# Mutations in a minibinder directed at an NlpC/P60 domain

The target is an NlpC/P60 domain-containing protein from Micrococcaceae, possibly a single domain of it, and the binder is a helical miniprotein of 94 residues.

Target sequence: MLAAAYGQLGMTQDCTVLVERALGAAGKPVGDLGPRQFLNHGTVVGDPQPGDMVVQSGHVGIYAGNGQVISSGMNGANQTVVHPLSWLTATGGVTFVRA

Starting binder: SKKLSKREIREIKRLLRKKLNKKLVKKVKKKGKLAGGMSAEEAVGIVNNAIDNFTDELEDGPLKSSIYEEFISFMEEKMPKHPELIRLVREILQ

Backbone model:
């Protein structure tokens, strides 16, 4: 999960494509999913670890540890970047899911 | 169901991002930073996340007013701790 997400830094893609590719690299290939559907592709956890999915109704990313997230869709170019978790929690809660 | 298609929702997302991202960068850089030290990059990231979550709610129900006012109402409901950012978004969309 985590290594695959770091390998995608700078790629222009939808937020779901980043996480689908990371799942595929972890041996858990999935189809074309909406962000909420990632809740069904692992176990919900209360204490996140690097590599866990960070899920919202309209967004999904990968937790990088230390309050940082790897996501696409956060900047104008839709590039995969590392950003603070607070960019997601500003609009409400997140759910952490371990694949 | 028949209120908005997935294509129409995707187009609303693109419209909001196109309208907001560049203008928000300009407004924040002109101010230097927003309250709490929020940079232009952070403001765009937060607003794009809000757009994504807002458009997901559109699939679940009908629009009650204009898309811009619906988005502003979404931000007011979900982000009450960010009144300065909401004010800038309203200025851009009005």

The target's site combines helical residues (Arg36, Trp87, Leu88, Ala90 and Thr91) with loops, notably Gln56–His59 and Gly73–Asn78. The binder meets it mainly through its second helix. Every structure and binding outcome described here is computed rather than measured. Each mutant is made from, and compared with, the incumbent, the best design so far. All mutations are in the binder.

## Arg17→Lys

Introducing Arg17→Lys is predicted to leave binding intact. In the first helix, arginine hydrogen-bonds to the target's Asn78 and Gly73 backbone, whereas lysine only grazes Gly73. These bonds seem to contribute little, and the starting design remains the incumbent.

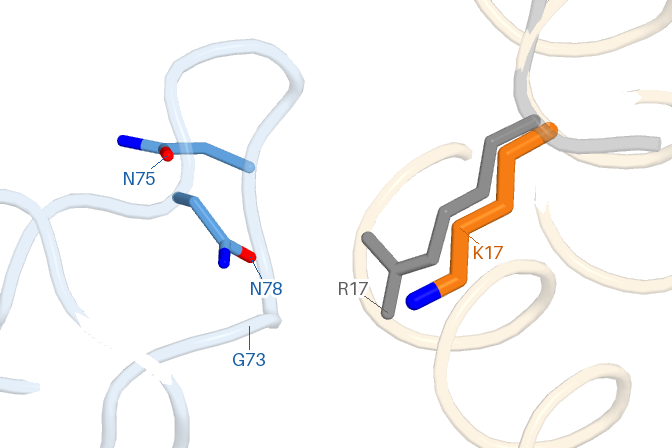
Arg17→Lys beside target Gly73, Asn75 and Asn78, with the old side chain gray, the new one orange and target residues blue. Throughout, dashed lines are the polar contacts of just the one model drawn; the description keeps to bonds found in a majority of the models.

## Asp52→Asn

In the model, Asp52→Asn appears neutral. The aspartate, in the second helix, only brushes the target's Gly58, His59 and Gly73. The amide can donate a hydrogen bond and makes one to the Gly73 backbone, but this brings no clear advantage and the mutation is not kept.

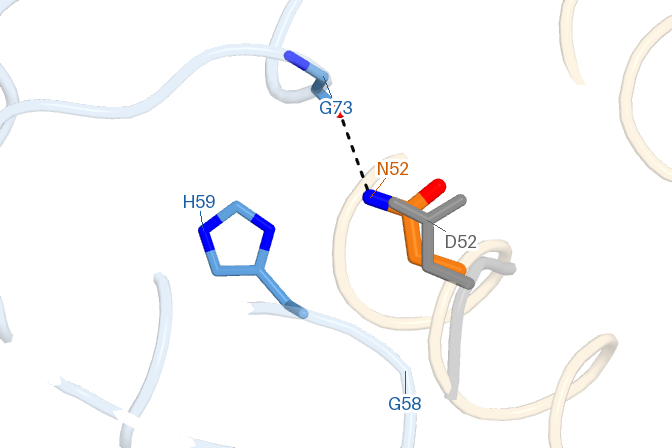
Asp52→Asn with target Gly58, His59 and Gly73.

## Asn49→Ser

After Asn49→Ser, modelled binding moves neither up nor down. Asparagine, midway along the second helix, hydrogen-bonds to the target's Gln56 and Thr91 and rests against Met74 and Leu88. Serine retains the Met74 and Thr91 contacts and bonds to the Trp87 backbone. Elsewhere, binder Arg10 pairs with target Asp14, and binder Asp52 bonds to target His59. A smaller polar residue thus seems adequate, though the incumbent stays.

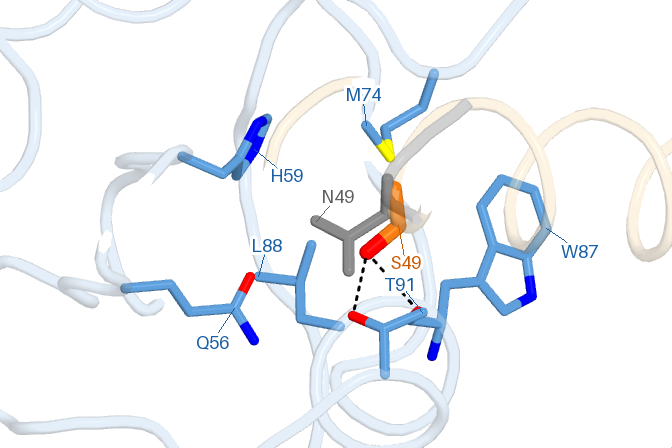
Asn49→Ser among target Gln56, Met74, Trp87, Leu88 and Thr91.

## Ala50→Gly

Ala50→Gly is predicted to be affinity-neutral. Both residues just skim the target's Thr91, so removing the methyl group sacrifices little contact. Binder Lys6, Arg10 and Asp52 gain polar links to target Asp32, Asp14 and His59, respectively, without net benefit. Alanine is retained.

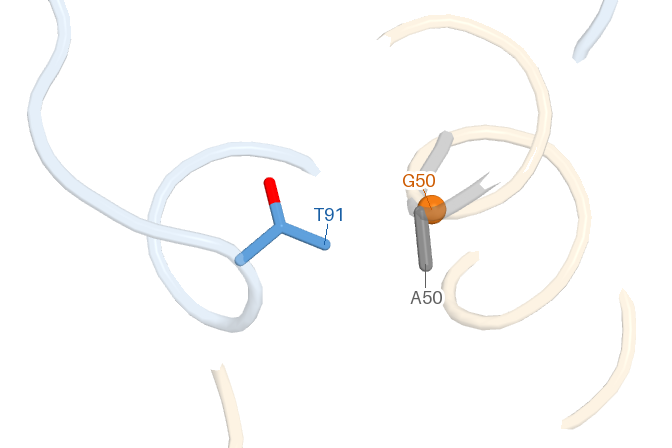
Ala50→Gly next to target Thr91.

## Asn53→His

For Asn53→His, the computed direction of binding is sharply downward. Asparagine, in the second helix, hydrogen-bonds to the target's Gln56, Thr91 and Gly58 backbone, tying a loop and a helix to one side chain. Histidine keeps Gln56 and adds a bond to Ser57 but loses the other partners. Its ring probably cannot reproduce the compact amide's geometry, and it is discarded.

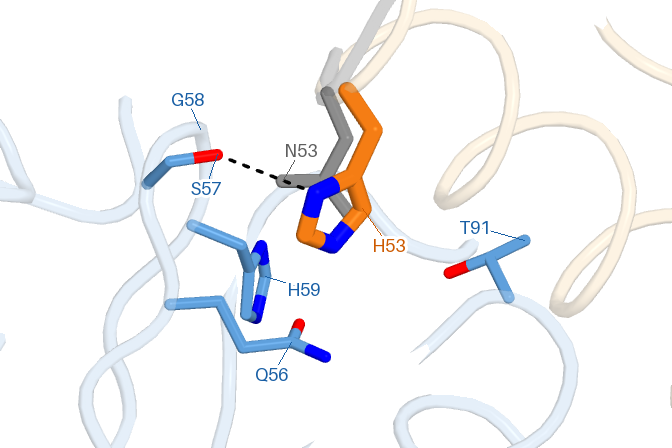
Asn53→His among target Gln56, Ser57, Gly58 and Thr91.

## Arg17→Pro

Introducing Arg17→Pro is expected to leave binding much as it is. The bonds to the target's Gly73 and Asn78 vanish, and proline makes no lasting contact in their place. As with lysine, the arginine appears dispensable in this background. The incumbent is unchanged.

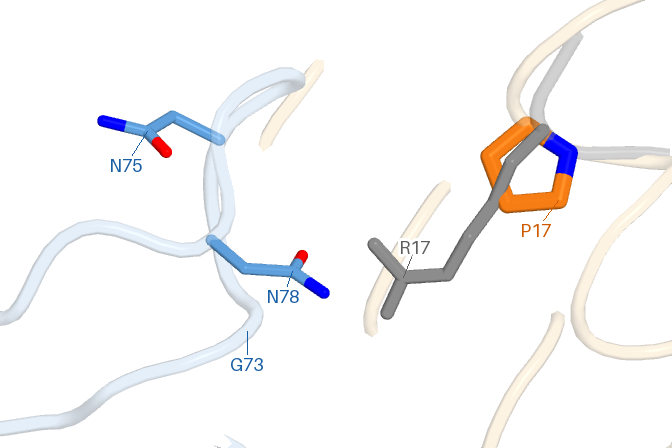
Arg17→Pro near target Gly73, Asn75 and Asn78.

## Val44→Asn/Asn49→Tyr/Asp60→Gln

Val44→Asn/Asn49→Tyr/Asp60→Gln appears to compromise predicted binding severely. In the incumbent, Val44 grazes the target's Met74–Gly76 loop, Asn49 sits between Met74 and Thr91, and Asp60 forms a salt bridge with target Arg36. The mutant cannot be placed reliably on the target, so its contacts are unknown. Crowding by tyrosine and loss of the charge pair are both plausible causes, but neither is isolated. None of the mutations is kept.

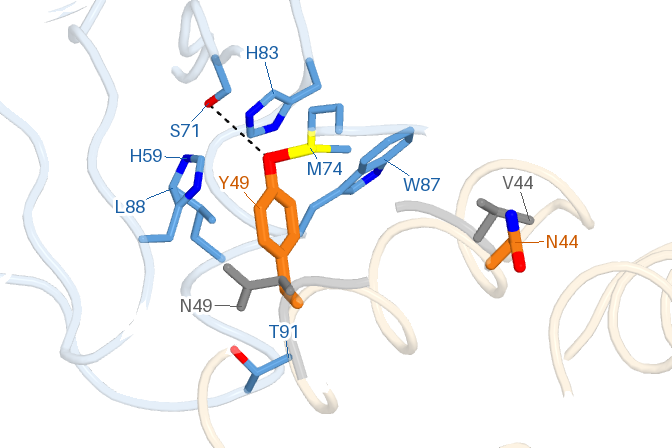
Asn49→Tyr and Val44→Asn with target Met74, Trp87, Leu88 and Thr91.

## Asn53→Tyr

After Asn53→Tyr, modelled binding moves downward. Tyrosine lies against the target's Ser57 and Thr91 but makes none of the asparagine's hydrogen bonds. Binder Phe74 replaces binder Met79 against Thr91, and binder Asp52 settles against target Gly58. Together with histidine, this suggests that ring packing is a poor substitute for the amide's bonding. Asparagine stays.

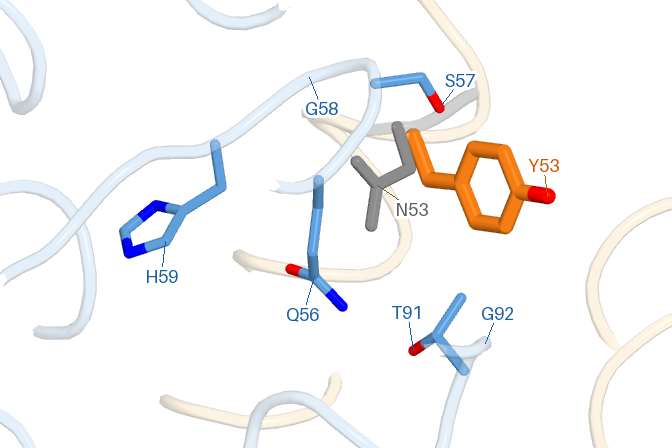
Asn53→Tyr among target Gln56, Ser57, Gly58 and Thr91.

## Met79→Glu

Met79→Glu is predicted to be affinity-reducing. Methionine, in a binder loop, covers the target's Thr91, while glutamate shifts to Ala90. A carboxylate without a charged partner probably suits this small, partly nonpolar patch less well, and methionine is retained.

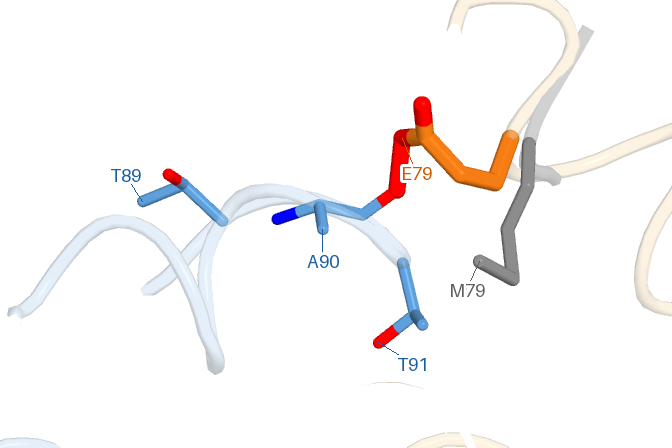
Met79→Glu beside target Ala90 and Thr91.

## Glu41→Lys

For Glu41→Lys, computed binding shows no clear change. Both side chains, early in the second helix, lean on the target's Trp87. Tolerance of the charge reversal suggests that the contact relies on their aliphatic stems. The incumbent stands.

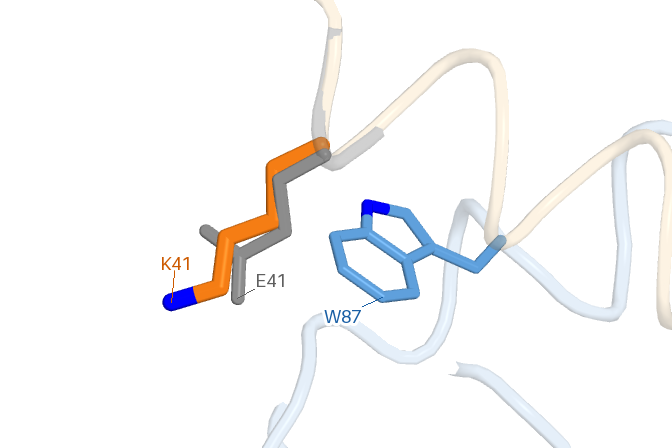
Glu41→Lys against target Trp87.

## Glu41→Asp/Ile46→Glu/Asn49→Arg

Introducing Glu41→Asp/Ile46→Glu/Asn49→Arg is predicted to lower binding greatly. The original Glu41 and Ile46 flank the target's Trp87, with Ile46 also touching Ala90 and Asn49 reaching Leu88. No dependable arrangement emerges for the mutant. Shortening one side chain and placing charges against this largely hydrophobic surface could each contribute, and the combination is dropped.

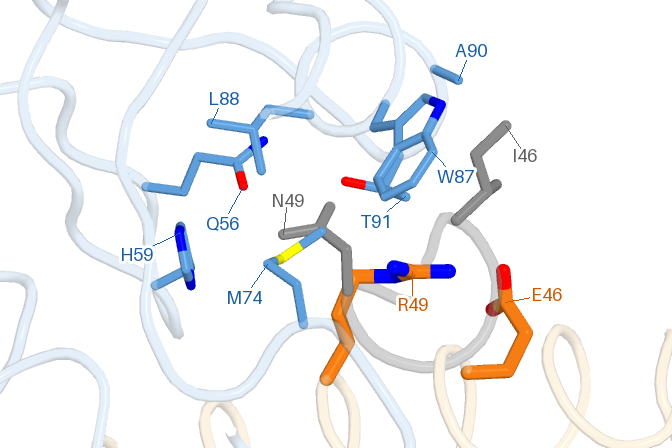
Asn49→Arg and Ile46→Glu with target Met74, Trp87, Leu88, Ala90 and Thr91.

## Ala50→Tyr/Asp60→Lys/Lys78→Leu

Ala50→Tyr/Asp60→Lys/Lys78→Leu appears to weaken modelled binding. Tyrosine presses against the target's Thr91, while leucine, in the third helix, loses lysine's faint contact with target Ala90–Gly92. Lys60 puts a positive charge beside target Arg36, where aspartate formed a salt bridge. Repulsion is a likely cause, although it is not tested alone. The incumbent is retained.

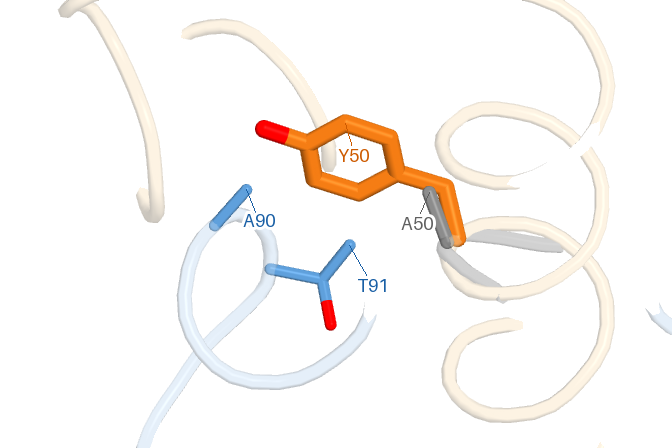
Ala50→Tyr beside target Ala90 and Thr91.

## Glu42→Asn/Ala50→Asp/Lys78→Arg

After Glu42→Asn/Ala50→Asp/Lys78→Arg, predicted binding declines. Asn42 preserves the glutamate's packing against target Trp87 and adds a hydrogen bond to it, while Arg78 stays peripheral. Asp50 meets target Thr91, and binder Asn53 loses its bond to that threonine. The larger residue at position 50 may disturb its neighbour, but the effects cannot be separated. The mutant is set aside.

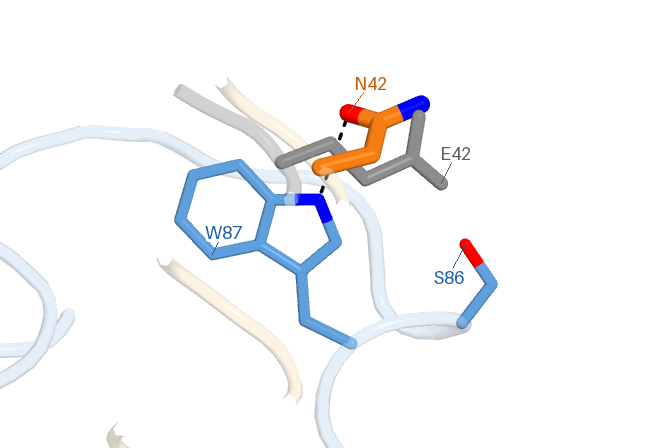
Glu42→Asn beside target Ser86 and Trp87.

## Glu42→Leu/Ala50→Ile/Asp56→Glu

Glu42→Leu/Ala50→Ile/Asp56→Glu is predicted to reduce affinity. Leu42 still contacts target Trp87, but binder Ile46 no longer does. Glu56 stays against the target's Ser57 and Gly58, without the aspartate's hydrogen bond to Ser57 or salt bridge to Arg36. Ile50 meets target Thr91, and again binder Asn53 loses its bond there. Any of these losses might account for the result, and the incumbent stays.

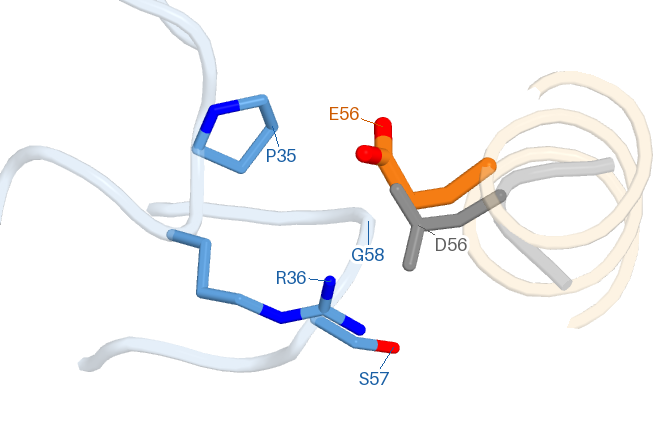
Asp56→Glu near target Arg36, Ser57 and Gly58.

## Asp52→Trp

For Asp52→Trp, the computed direction of binding is upward. Where aspartate hardly reaches the target, tryptophan lies against Gly73 and hydrogen-bonds to its backbone. Asparagine made such a bond without benefit, so the gain probably comes from the broad indole covering a surface that glycine leaves open. Binder Arg17 switches from the target's Gly73 backbone to that of Gly76, binder Lys78 settles against target Thr91, and binder Asn48 loses its bond to the target's Met74 backbone. This mutant becomes the incumbent.

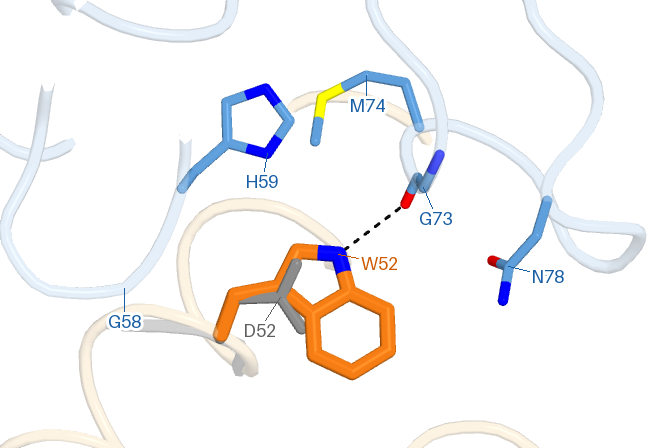
Asp52→Trp with target Gly58, His59, Gly73 and Met74.

## Asp56→Gly/Tyr68→Lys/Lys78→Gln

Introducing Asp56→Gly/Tyr68→Lys/Lys78→Gln is expected to raise binding. Glycine gives up the aspartate's salt bridge to target Arg36 and its contacts with Ser57 and Gly58, instead bonding to Arg36 through its backbone. In the third helix, position 68 stays off the interface and Gln78 withdraws from target Thr91. Binder Asn49 and Ala50 now pack against that threonine, and the backbone of binder Asn53 bonds to target Ser57.

Removing a side chain may let the second helix sit closer, although no single mutation can be credited. All three join Trp52 in the new incumbent.

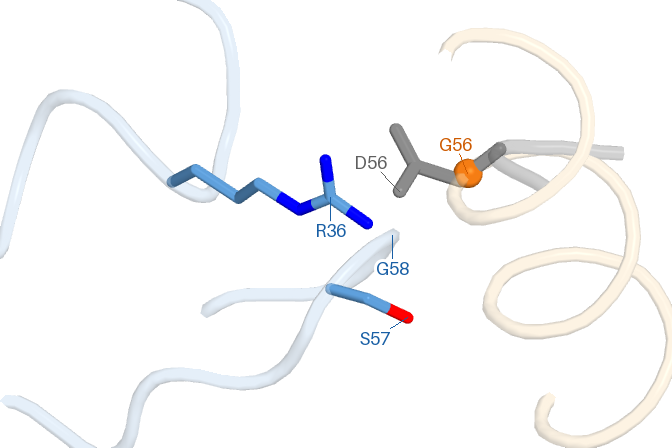
Asp56→Gly with target Arg36, Ser57 and Gly58.

## Leu4→Phe/Ile9→Leu/Trp52→Asp

Leu4→Phe/Ile9→Leu/Trp52→Asp appears to compromise predicted binding. Positions 4 and 9 have no persistent target contact before or after. Aspartate bonds to target His59 but surrenders the indole's Gly73 bond and its packing across the target's Gly58 and Gly73. Binder Arg17 and Asn48 recover their original backbone partners, while binder Glu57 replaces Asn53 in bonding to target Ser57. These polar contacts apparently do not compensate, and the incumbent stays.

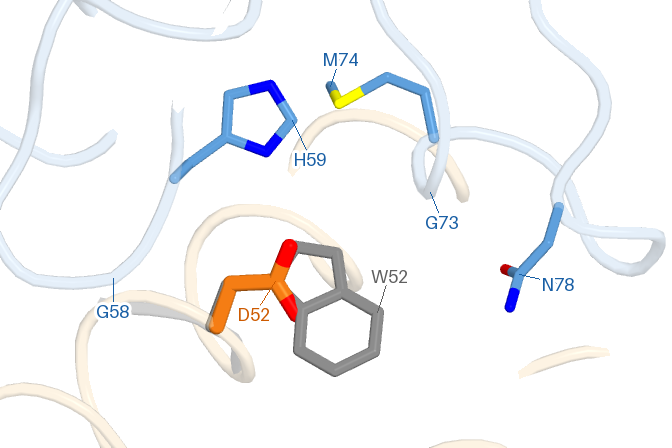
Trp52→Asp with target Gly58, His59 and Gly73.

## Lys13→Arg/Lys26→Arg/Trp52→Asp

After Lys13→Arg/Lys26→Arg/Trp52→Asp, modelled binding falls. Both lysines lie off the interface in the first helix; Arg13 just reaches target Asp14, and Arg26 remains clear. Asp52 only skims the loops that tryptophan covered, and binder Arg17 returns from target Gly76 to Gly73. Loss of tryptophan is shared with the preceding mutant and is the likeliest cause of both declines. The incumbent is retained.

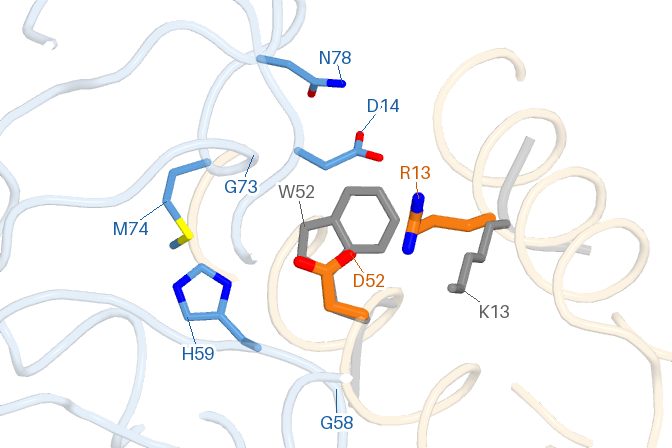
Trp52→Asp and Lys13→Arg with target Asp14, Gly58, His59 and Gly73.

## The resulting design and the target's preferences

The best design carries Asp52→Trp/Asp56→Gly/Tyr68→Lys/Lys78→Gln. It is predicted to bind far better than the starting design, through a confidently modelled interface.

Final binder: SKKLSKREIREIKRLLRKKLNKKLVKKVKKKGKLAGGMSAEEAVGIVNNAIWNFTGELEDGPLKSSIKEEFISFMEEQMPKHPELIRLVREILQ

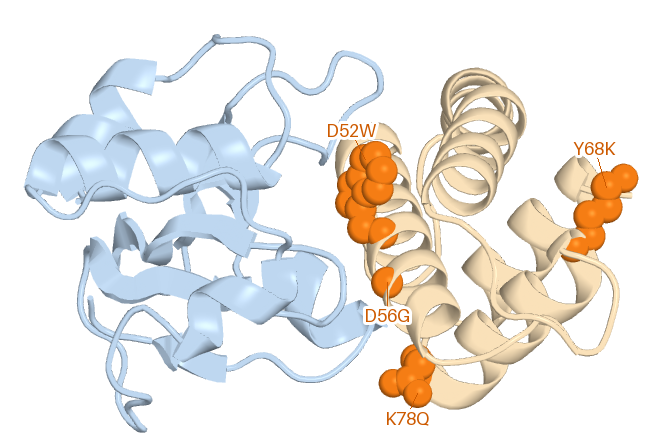
The final complex, with the target pale blue, the binder pale orange and side chains that differ from the start as orange spheres.

The predictions favor an interface carried by the binder's second helix. Position 52 benefits from tryptophan, which spans the target's Gly58 and Gly73 and donates a backbone hydrogen bond. Position 53 prefers asparagine, linking the target's Gln56–Gly58 loop to Thr91, over either ring tried. Position 49 accepts asparagine or serine. Glycine at 56 and alanine at 50 accompany the best fit, although the evidence for glycine, and against larger residues at 49 and 50, comes from combined mutations.

Around this centre, the predictions favor methionine over glutamate at binder position 79, beside target Thr91. More tentatively, they favor hydrophobic Ile46 against target Trp87 and Ala90, and acidic Asp60 opposite target Arg36. Position 41 tolerates either charge, and position 17 appears permissive in the starting design. The changes to avoid are rings at 53, a return to aspartate at 52 and acid at 79, and probably also bulk at 49 or 50, charge at 46 and a positive residue at 60.